# Shaping a minibinder against a phage lysozyme

A tyrosine on a target helix, ringed by binder side chains, is the landmark of this site. The target is a phage lysozyme from Enterobacterales, possibly a single domain of it, and the binder is a helical protein of 92 residues.

Target sequence: MCATPEIWAAMKVCNGPRQDILISMAYQMGVKGLAKFANTLAFITAGNYTGAAAGMLTSTWAQQTPARAKRHAEVMRTGSFVAYQSVF

Starting binder: SASEISAKELFKVVEYLRKKQGKKKDKAYEAIFSDPGNLYLFRIMLRELSLAKSKKARKKVVKKYVKKFAKRGVNVKPEDFEDLDDYDFDDN

Modelled complex:
């Protein structure tokens, strides 16, 4: 683990889909960039996924990549890929 | 039993790829990581790569998943995954 303690605290409470959202963000912006989402990570750690999703949407990241952020926030809110699944 | 690589291992792969790529963003990986369905398919691919014991086996896995990504409309080539050739998967 090269992630910050706050990121790992959030990861520990997340199911698979929510963990993948954090990982997707870490790929896009790096660990340092993800760590700047302090309020969002705290919401996740507290189990407040609706608050976390809202926080994600108020970010500069959401302004720059709004469709991506909206998809990620919905997965964070629901804990499920159902809205975005395709047939494999 | 797990059919996909763990989120913890995937995080290590992310850090590896970013270090290898530097500031040059790879369009194939952007397409994969930007979509949750693509990312899940990639986790399954990585699990199979972690079990491949030869270069021939690895090429077969890559070819298989290039086809699966194509069915999702993701335009990737076998060369796009060459950065993973030197990645040392965790045995645990």
């Amino acid at each position: 683990m090269c992630a910050t303690p706050e990121i790992w605290a959030a990861m520990k409470v997340c199911n698979g889909p929510r963990q993948d959202i954090l990982i997707s963000m870490a790929y896009q912006m790096g660990v340092k960039g993800l760590a700047k989402f302090a309020n969002t990570l705290a919401f996740i750690t507290a189990g407040n996924y609706t608050g976390a999703a809202a926080g994600m949407l108020t970010s500069t990241w959401a302004q720059q990549t709004p469709a991506r952020a909206k998809r990620h926030a919905e997965v964070m809110r629901t804990g499920s890929f159902v809205a975005y699944q395709s047939v494999f | 039993s797990a059919s996909e690589i763990s989120a913890k291992e995937l995080f290590k792969v992310v850090e590896y790829l970013r270090k290898k790529q530097g500031k040059k963003k790879d369009k194939a990986y952007e397409a994969i990581f930007s979509d949750p369905g693509n990312l899940y398919l990639f986790r399954i691919m990585l699990r199979e790569l972690s079990l491949a014991k030869s270069k021939k086996a690895r090429k077969k896995v890559v070819k298989k998943y290039v086809k699966k990504f194509a069915k999702r409309g993701v335009n990737v080539k076998p060369e796009d995954f060459e950065d993973l050739d030197d990645y040392d998967f965790d045995d645990n």

All structures and binding outcomes here are computed predictions, with no measurements behind them. Each design is made from the best design so far and compared with it, and only improvements carry forward. Substituted residues always belong to the binder, and the residues they contact belong to the target.

## Design 1: Leucine in place of Glu15

Problem: What does leucine do at this first-helix position?

Solution: The modelled interaction stays about the same. Glu15 rests against the target's Cys2 and leucine against Met1, apparently an even trade.

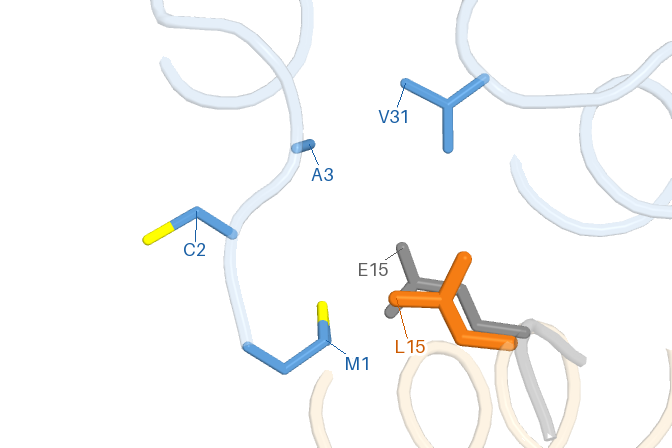
Leucine (orange) in place of Glu15 (gray), with target residues Met1, Cys2, Ala3 and Val31 in blue. Only one of the repeated predictions is pictured each time, with dashes for its possible hydrogen bonds; a bond that most other predictions lack is treated as absent in the text.

## Design 2: Methionine in place of Tyr29

Problem: How does a flexible side chain compare with a ring in the second helix?

Solution: Predicted binding holds steady. Both lie against the target's Tyr27, suggesting that this contact needs no aromatic partner.

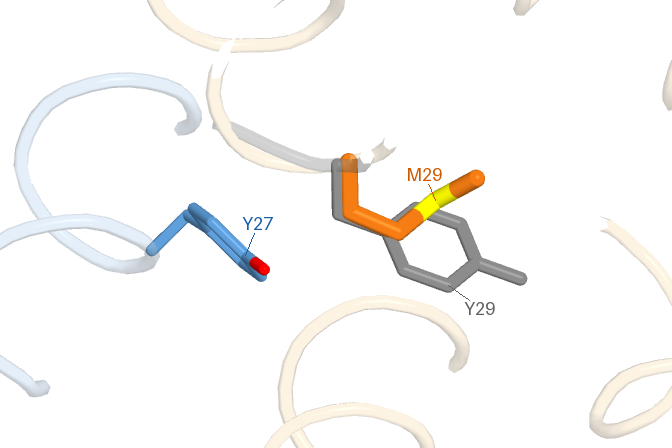
Methionine in place of Tyr29, beside target Tyr27.

## Design 3: Phenylalanine in place of Arg18

Problem: What happens when a ring replaces this first-helix charge?

Solution: The modelled interaction gets weaker. Arginine touches the target's Tyr27 and Gly30 and hydrogen-bonds to the Tyr27 backbone. Phenylalanine meets Met29 and Gly30 but cannot donate that bond, which probably explains the loss.

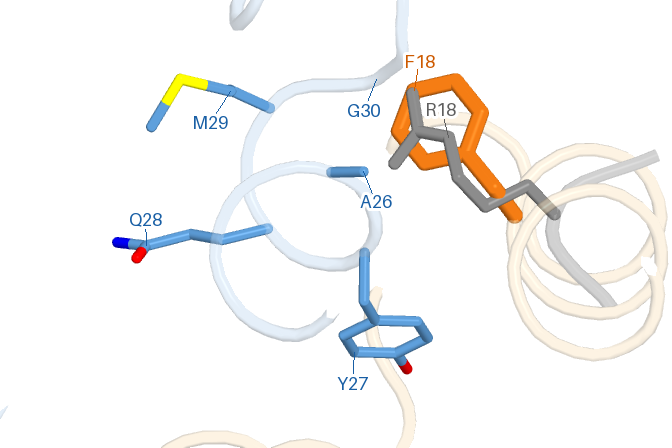
Phenylalanine in place of Arg18, with target Tyr27, Met29 and Gly30.

## Design 4: Leucine in place of Phe11

Problem: How does a smaller hydrophobic residue fare in the first helix?

Solution: The modelled interaction gets stronger, and leucine carries forward. Phenylalanine contacts the target's Cys2, Trp8, Ile23, Ala26 and Val31, while leucine keeps Trp8 and Val31. Binder Val14 now reaches target Ala26, and binder Glu15 reaches Val31, so less bulk may let the helix settle closer.

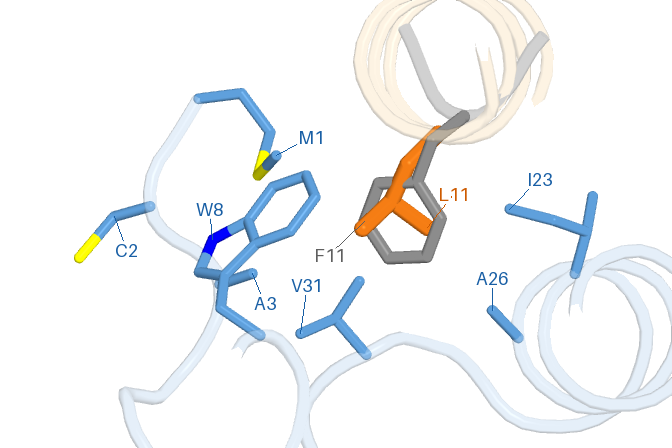
Leucine in place of Phe11, among target Trp8, Ile23, Ala26 and Val31.

## Design 5: Tyrosine in place of Arg43

Problem: What does tyrosine do at this third-helix position?

Solution: Predicted binding becomes far weaker. Arginine forms a salt bridge with the target's Asp20, whereas tyrosine only grazes Asp20 and Ile23. Losing the charge pair is the likely cause.

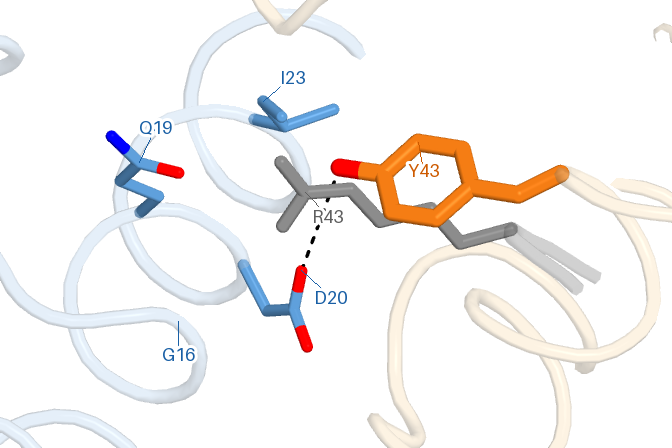
Tyrosine in place of Arg43, near target Asp20 and Ile23.

## Design 6: Aspartate in place of Ser3

Problem: Does a negative charge in the binder's opening loop matter?

Solution: The modelled interaction is essentially unchanged. Neither residue makes lasting contact with the target.

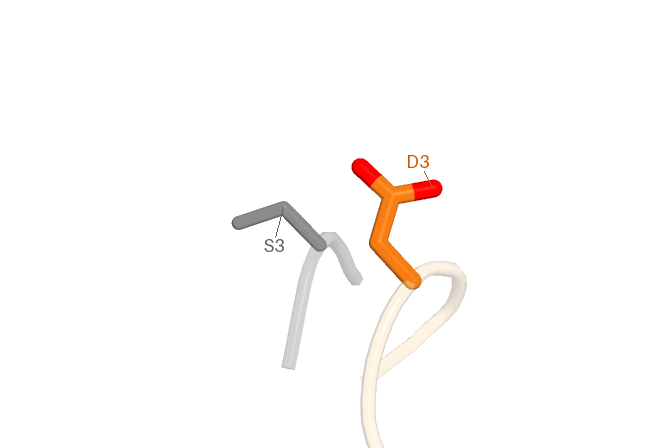
Aspartate in place of Ser3, with no target residue close enough to show.

## Design 7: Glutamate in place of Ser34

Problem: What follows from adding an acid to the second helix?

Solution: Computed binding stays level. Serine only brushes the target's Ser24, Arg68, Arg71 and His72 in the best design so far. Glutamate lies against Arg68 and forms a salt bridge, whose benefit may be offset by the cost of shedding water.

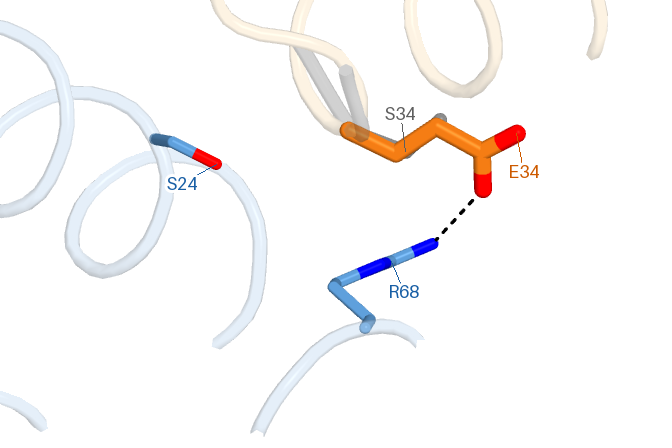
Glutamate in place of Ser34, with target Ser24 and Arg68.

## Design 8: Serine in place of Ala7

Problem: What difference does a hydroxyl make early in the first helix?

Solution: It strengthens the modelled interaction, and serine is kept. Alanine simply touches the target's Gln19. Serine retains that contact, reaches Met11 and hydrogen-bonds to Gln19, additions that plausibly explain the gain.

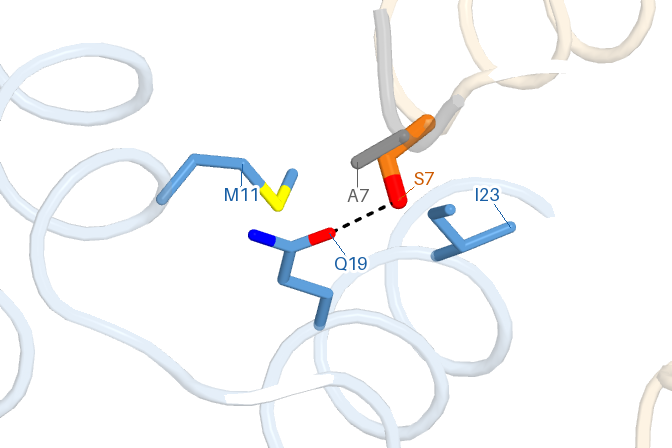
Serine in place of Ala7, with target Met11, Gln19 and Ile23.

## Design 9: Phenylalanine in place of Tyr40

Problem: What if this third-helix ring loses its hydroxyl?

Solution: Little changes in predicted binding. Tyrosine skims the target's Phe88 and phenylalanine finds no stable partner, so little seems to be at stake.

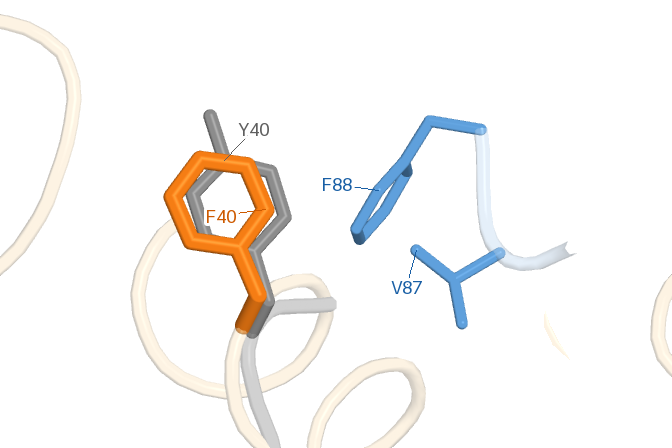
Phenylalanine in place of Tyr40, near target Val87 and Phe88.

## Design 10: Aspartate in place of Ser7

Problem: How does a carboxylate compare with the first helix's new hydroxyl?

Solution: The modelled interaction gets much weaker. Both residues touch the target's Met11 and Gln19 and hydrogen-bond to Gln19, so the contacts do not explain it. Partly burying a charge beside nonpolar Met11 may be costly.

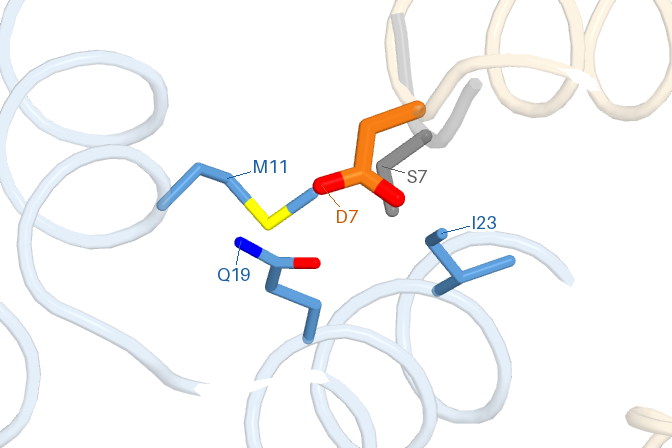
Aspartate in place of Ser7, with target Met11, Gln19 and Ile23.

## Design 11: Histidine in place of Gln21

Problem: What does histidine do late in the first helix?

Solution: Predicted strength is about the same. Glutamine's hydrogen bond to the target's Tyr27 disappears and histidine makes no persistent contact, suggesting that the bond contributes little.

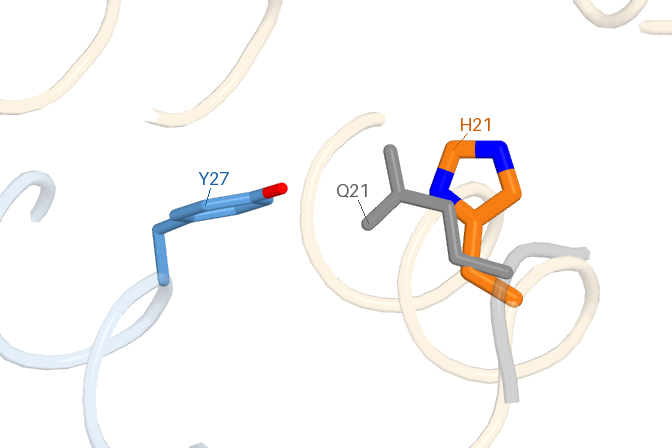
Histidine in place of Gln21, near target Tyr27.

## Design 12: Phenylalanine in place of Arg43

Problem: How does a wholly nonpolar ring fare at this third-helix position?

Solution: The modelled interaction weakens. Phenylalanine presses against the target's Asp20 and Ile23 but forms no salt bridge. Binder Ser7 also loses its hydrogen bond to target Gln19. Other shifts, including a new backbone hydrogen bond between binder Phe33 and target His72, apparently fail to compensate.

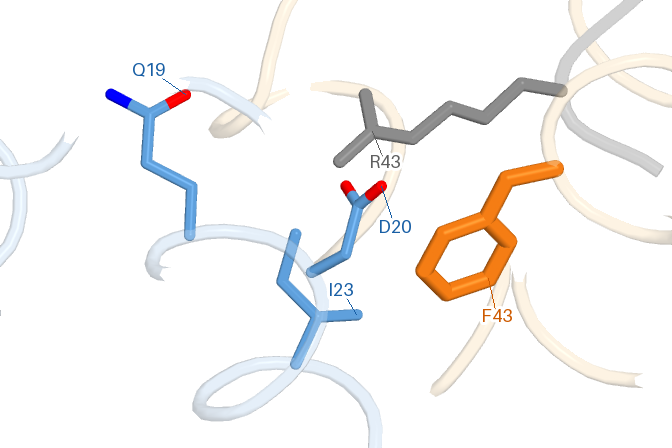
Phenylalanine in place of Arg43, with target Gln19, Asp20 and Ile23.

## Design 13: Valine in place of Arg18, tryptophan in place of Gly37

Problem: What do these first- and third-helix substitutions do together?

Solution: The pair weakens predicted binding. Valine still touches the target's Tyr27, now joined by binder Gln21 and Lys25, but arginine's backbone bond and Gly30 contact are gone. Glycine grazes target Val87, while tryptophan has no steady partner. The lost bond is a plausible cause, though neither substitution is tested alone.

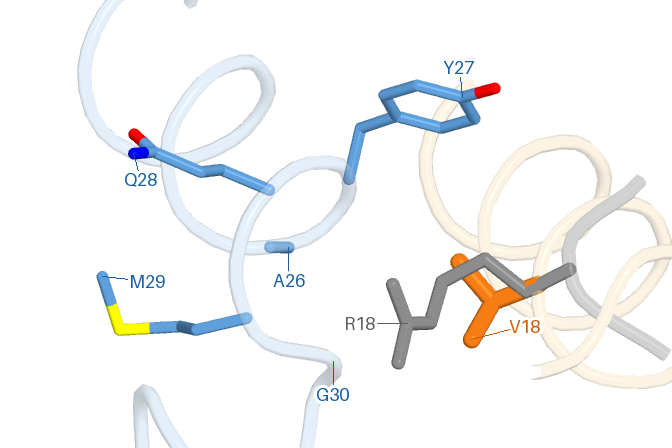
Valine in place of Arg18, with target Tyr27 and Gly30.

## Design 14: Leucine in place of Lys25, isoleucine in place of Leu39

Problem: What comes of changing a loop and the third helix at once?

Solution: The modelled interaction grows stronger, and both substitutions carry forward. In the loop, leucine reaches the target's Tyr27, where lysine has no lasting contact. Isoleucine keeps the contacts with Asp20 and Ile23 and adds Ser24. Fuller packing may explain the gain, but the credit cannot be divided.

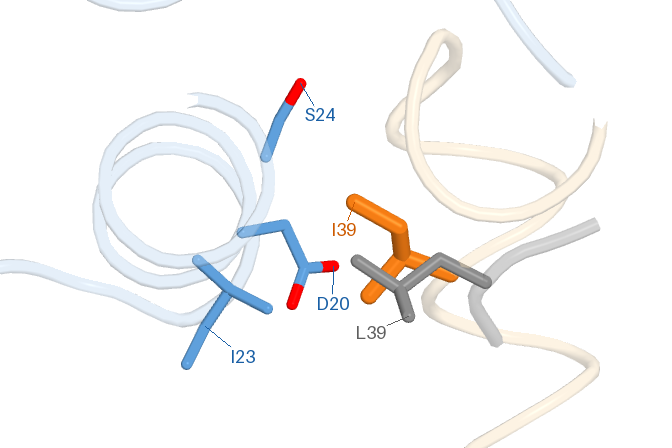
Isoleucine in place of Leu39, with target Asp20, Ile23 and Ser24.

## Design 15: Asparagine in place of Arg43

Problem: How does a short polar residue fare at this third-helix position?

Solution: Computed binding is weaker. Asparagine loses the salt bridge to the target's Asp20 and holds no contact of its own, probably for lack of both reach and charge. Binder Ser7 again loses its bond to target Gln19.

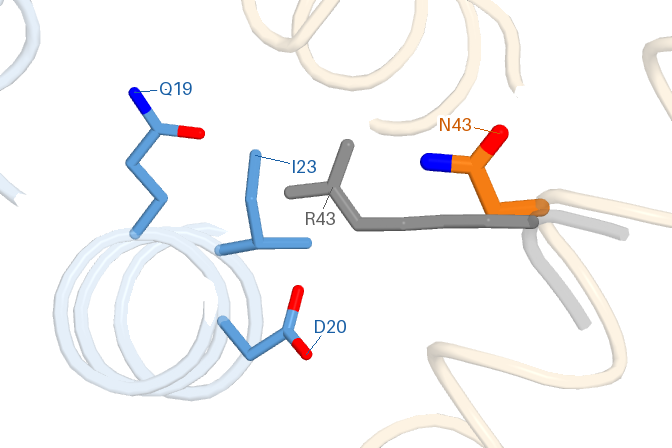
Asparagine in place of Arg43, with target Gln19, Asp20 and Ile23.

## Design 16: Glutamine in place of Glu30, phenylalanine in place of Tyr40

Problem: What if the second helix loses a charge and the third a hydroxyl?

Solution: The modelled interaction stays much as it is. Glutamine gives up the salt bridge to the target's Arg68 and loosens contact with Tyr27. Position 40 trades a faint touch on Asp20 for packing against Phe88. The effects may be small, or they may cancel.

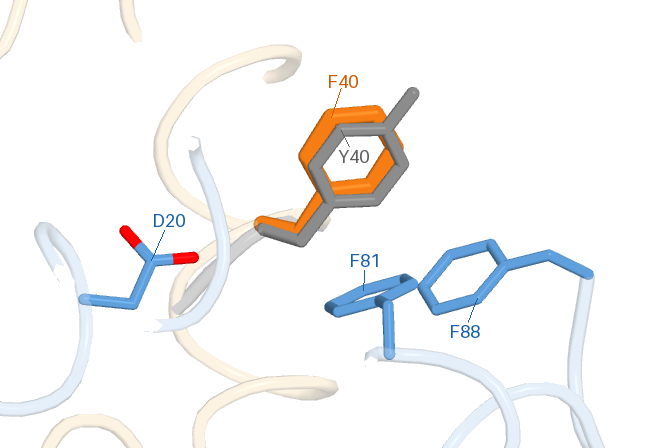
Phenylalanine in place of Tyr40, with target Asp20, Phe81 and Phe88.

## Design 17: Histidine in place of Gln21

Problem: What does this substitution do now that the binder carries Leu25 and Ile39?

Solution: Predicted binding again holds level. Histidine drops the hydrogen bond to the target's Tyr27 without replacing it, further evidence that this bond is dispensable.

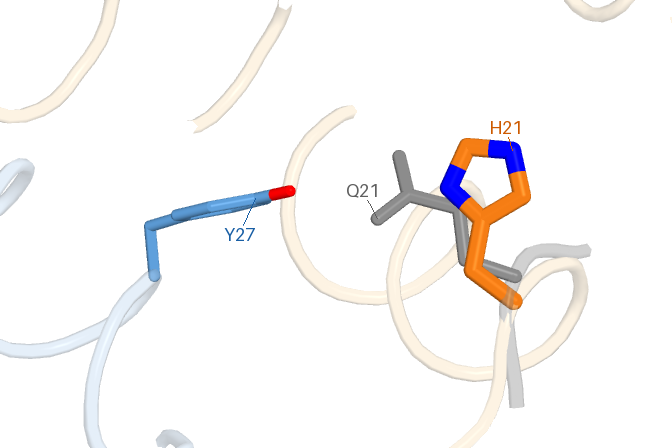
Histidine in place of Gln21, near target Tyr27.

## What this target wants from a binder

Design 14 is the best overall, with far stronger predicted binding than the start and a confidently modelled interface. It carries serine in place of Ala7, leucine in place of both Phe11 and Lys25, and isoleucine in place of Leu39.

Final binder: SASEISSKELLKVVEYLRKKQGKKLDKAYEAIFSDPGNIYLFRIMLRELSLAKSKKARKKVVKKYVKKFAKRGVNVKPEDFEDLDDYDFDDN

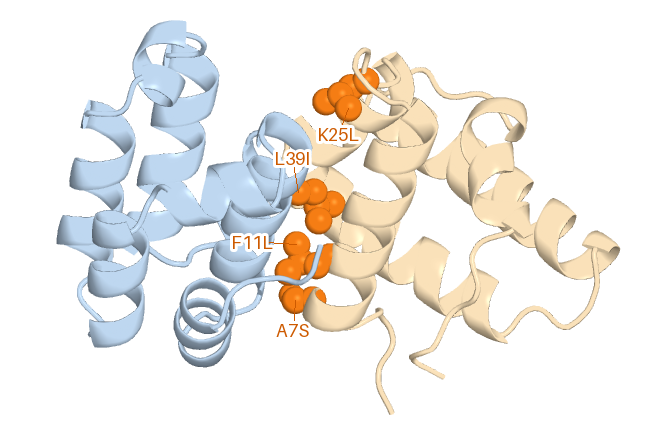
The final complex, with the target pale blue, the binder pale orange and side chains that differ from the start as orange spheres.

The predictions favor arginine at binder positions 18 and 43, the first bonding to the target's Tyr27 backbone and the second pairing with Asp20. They also favor a small, neutral hydrogen-bonding residue at position 7, facing target Gln19, and leucine over phenylalanine at position 11, beside target Trp8.

Nonpolar packing fills out the modelled interface. Binder Val14, Leu25, Tyr29 and Phe33 surround target Tyr27, while binder Leu10, Leu11, Phe33 and Ile39 cover target Ile23. Leu25 and Ile39 are supported only as a pair.

The predictions disfavor aspartate at binder position 7 and the uncharged replacements tried for either arginine. They are largely indifferent to the substitutions tried at positions 3, 15, 21, 29, 30, 34 and 40, even where a hydrogen bond or salt bridge comes or goes.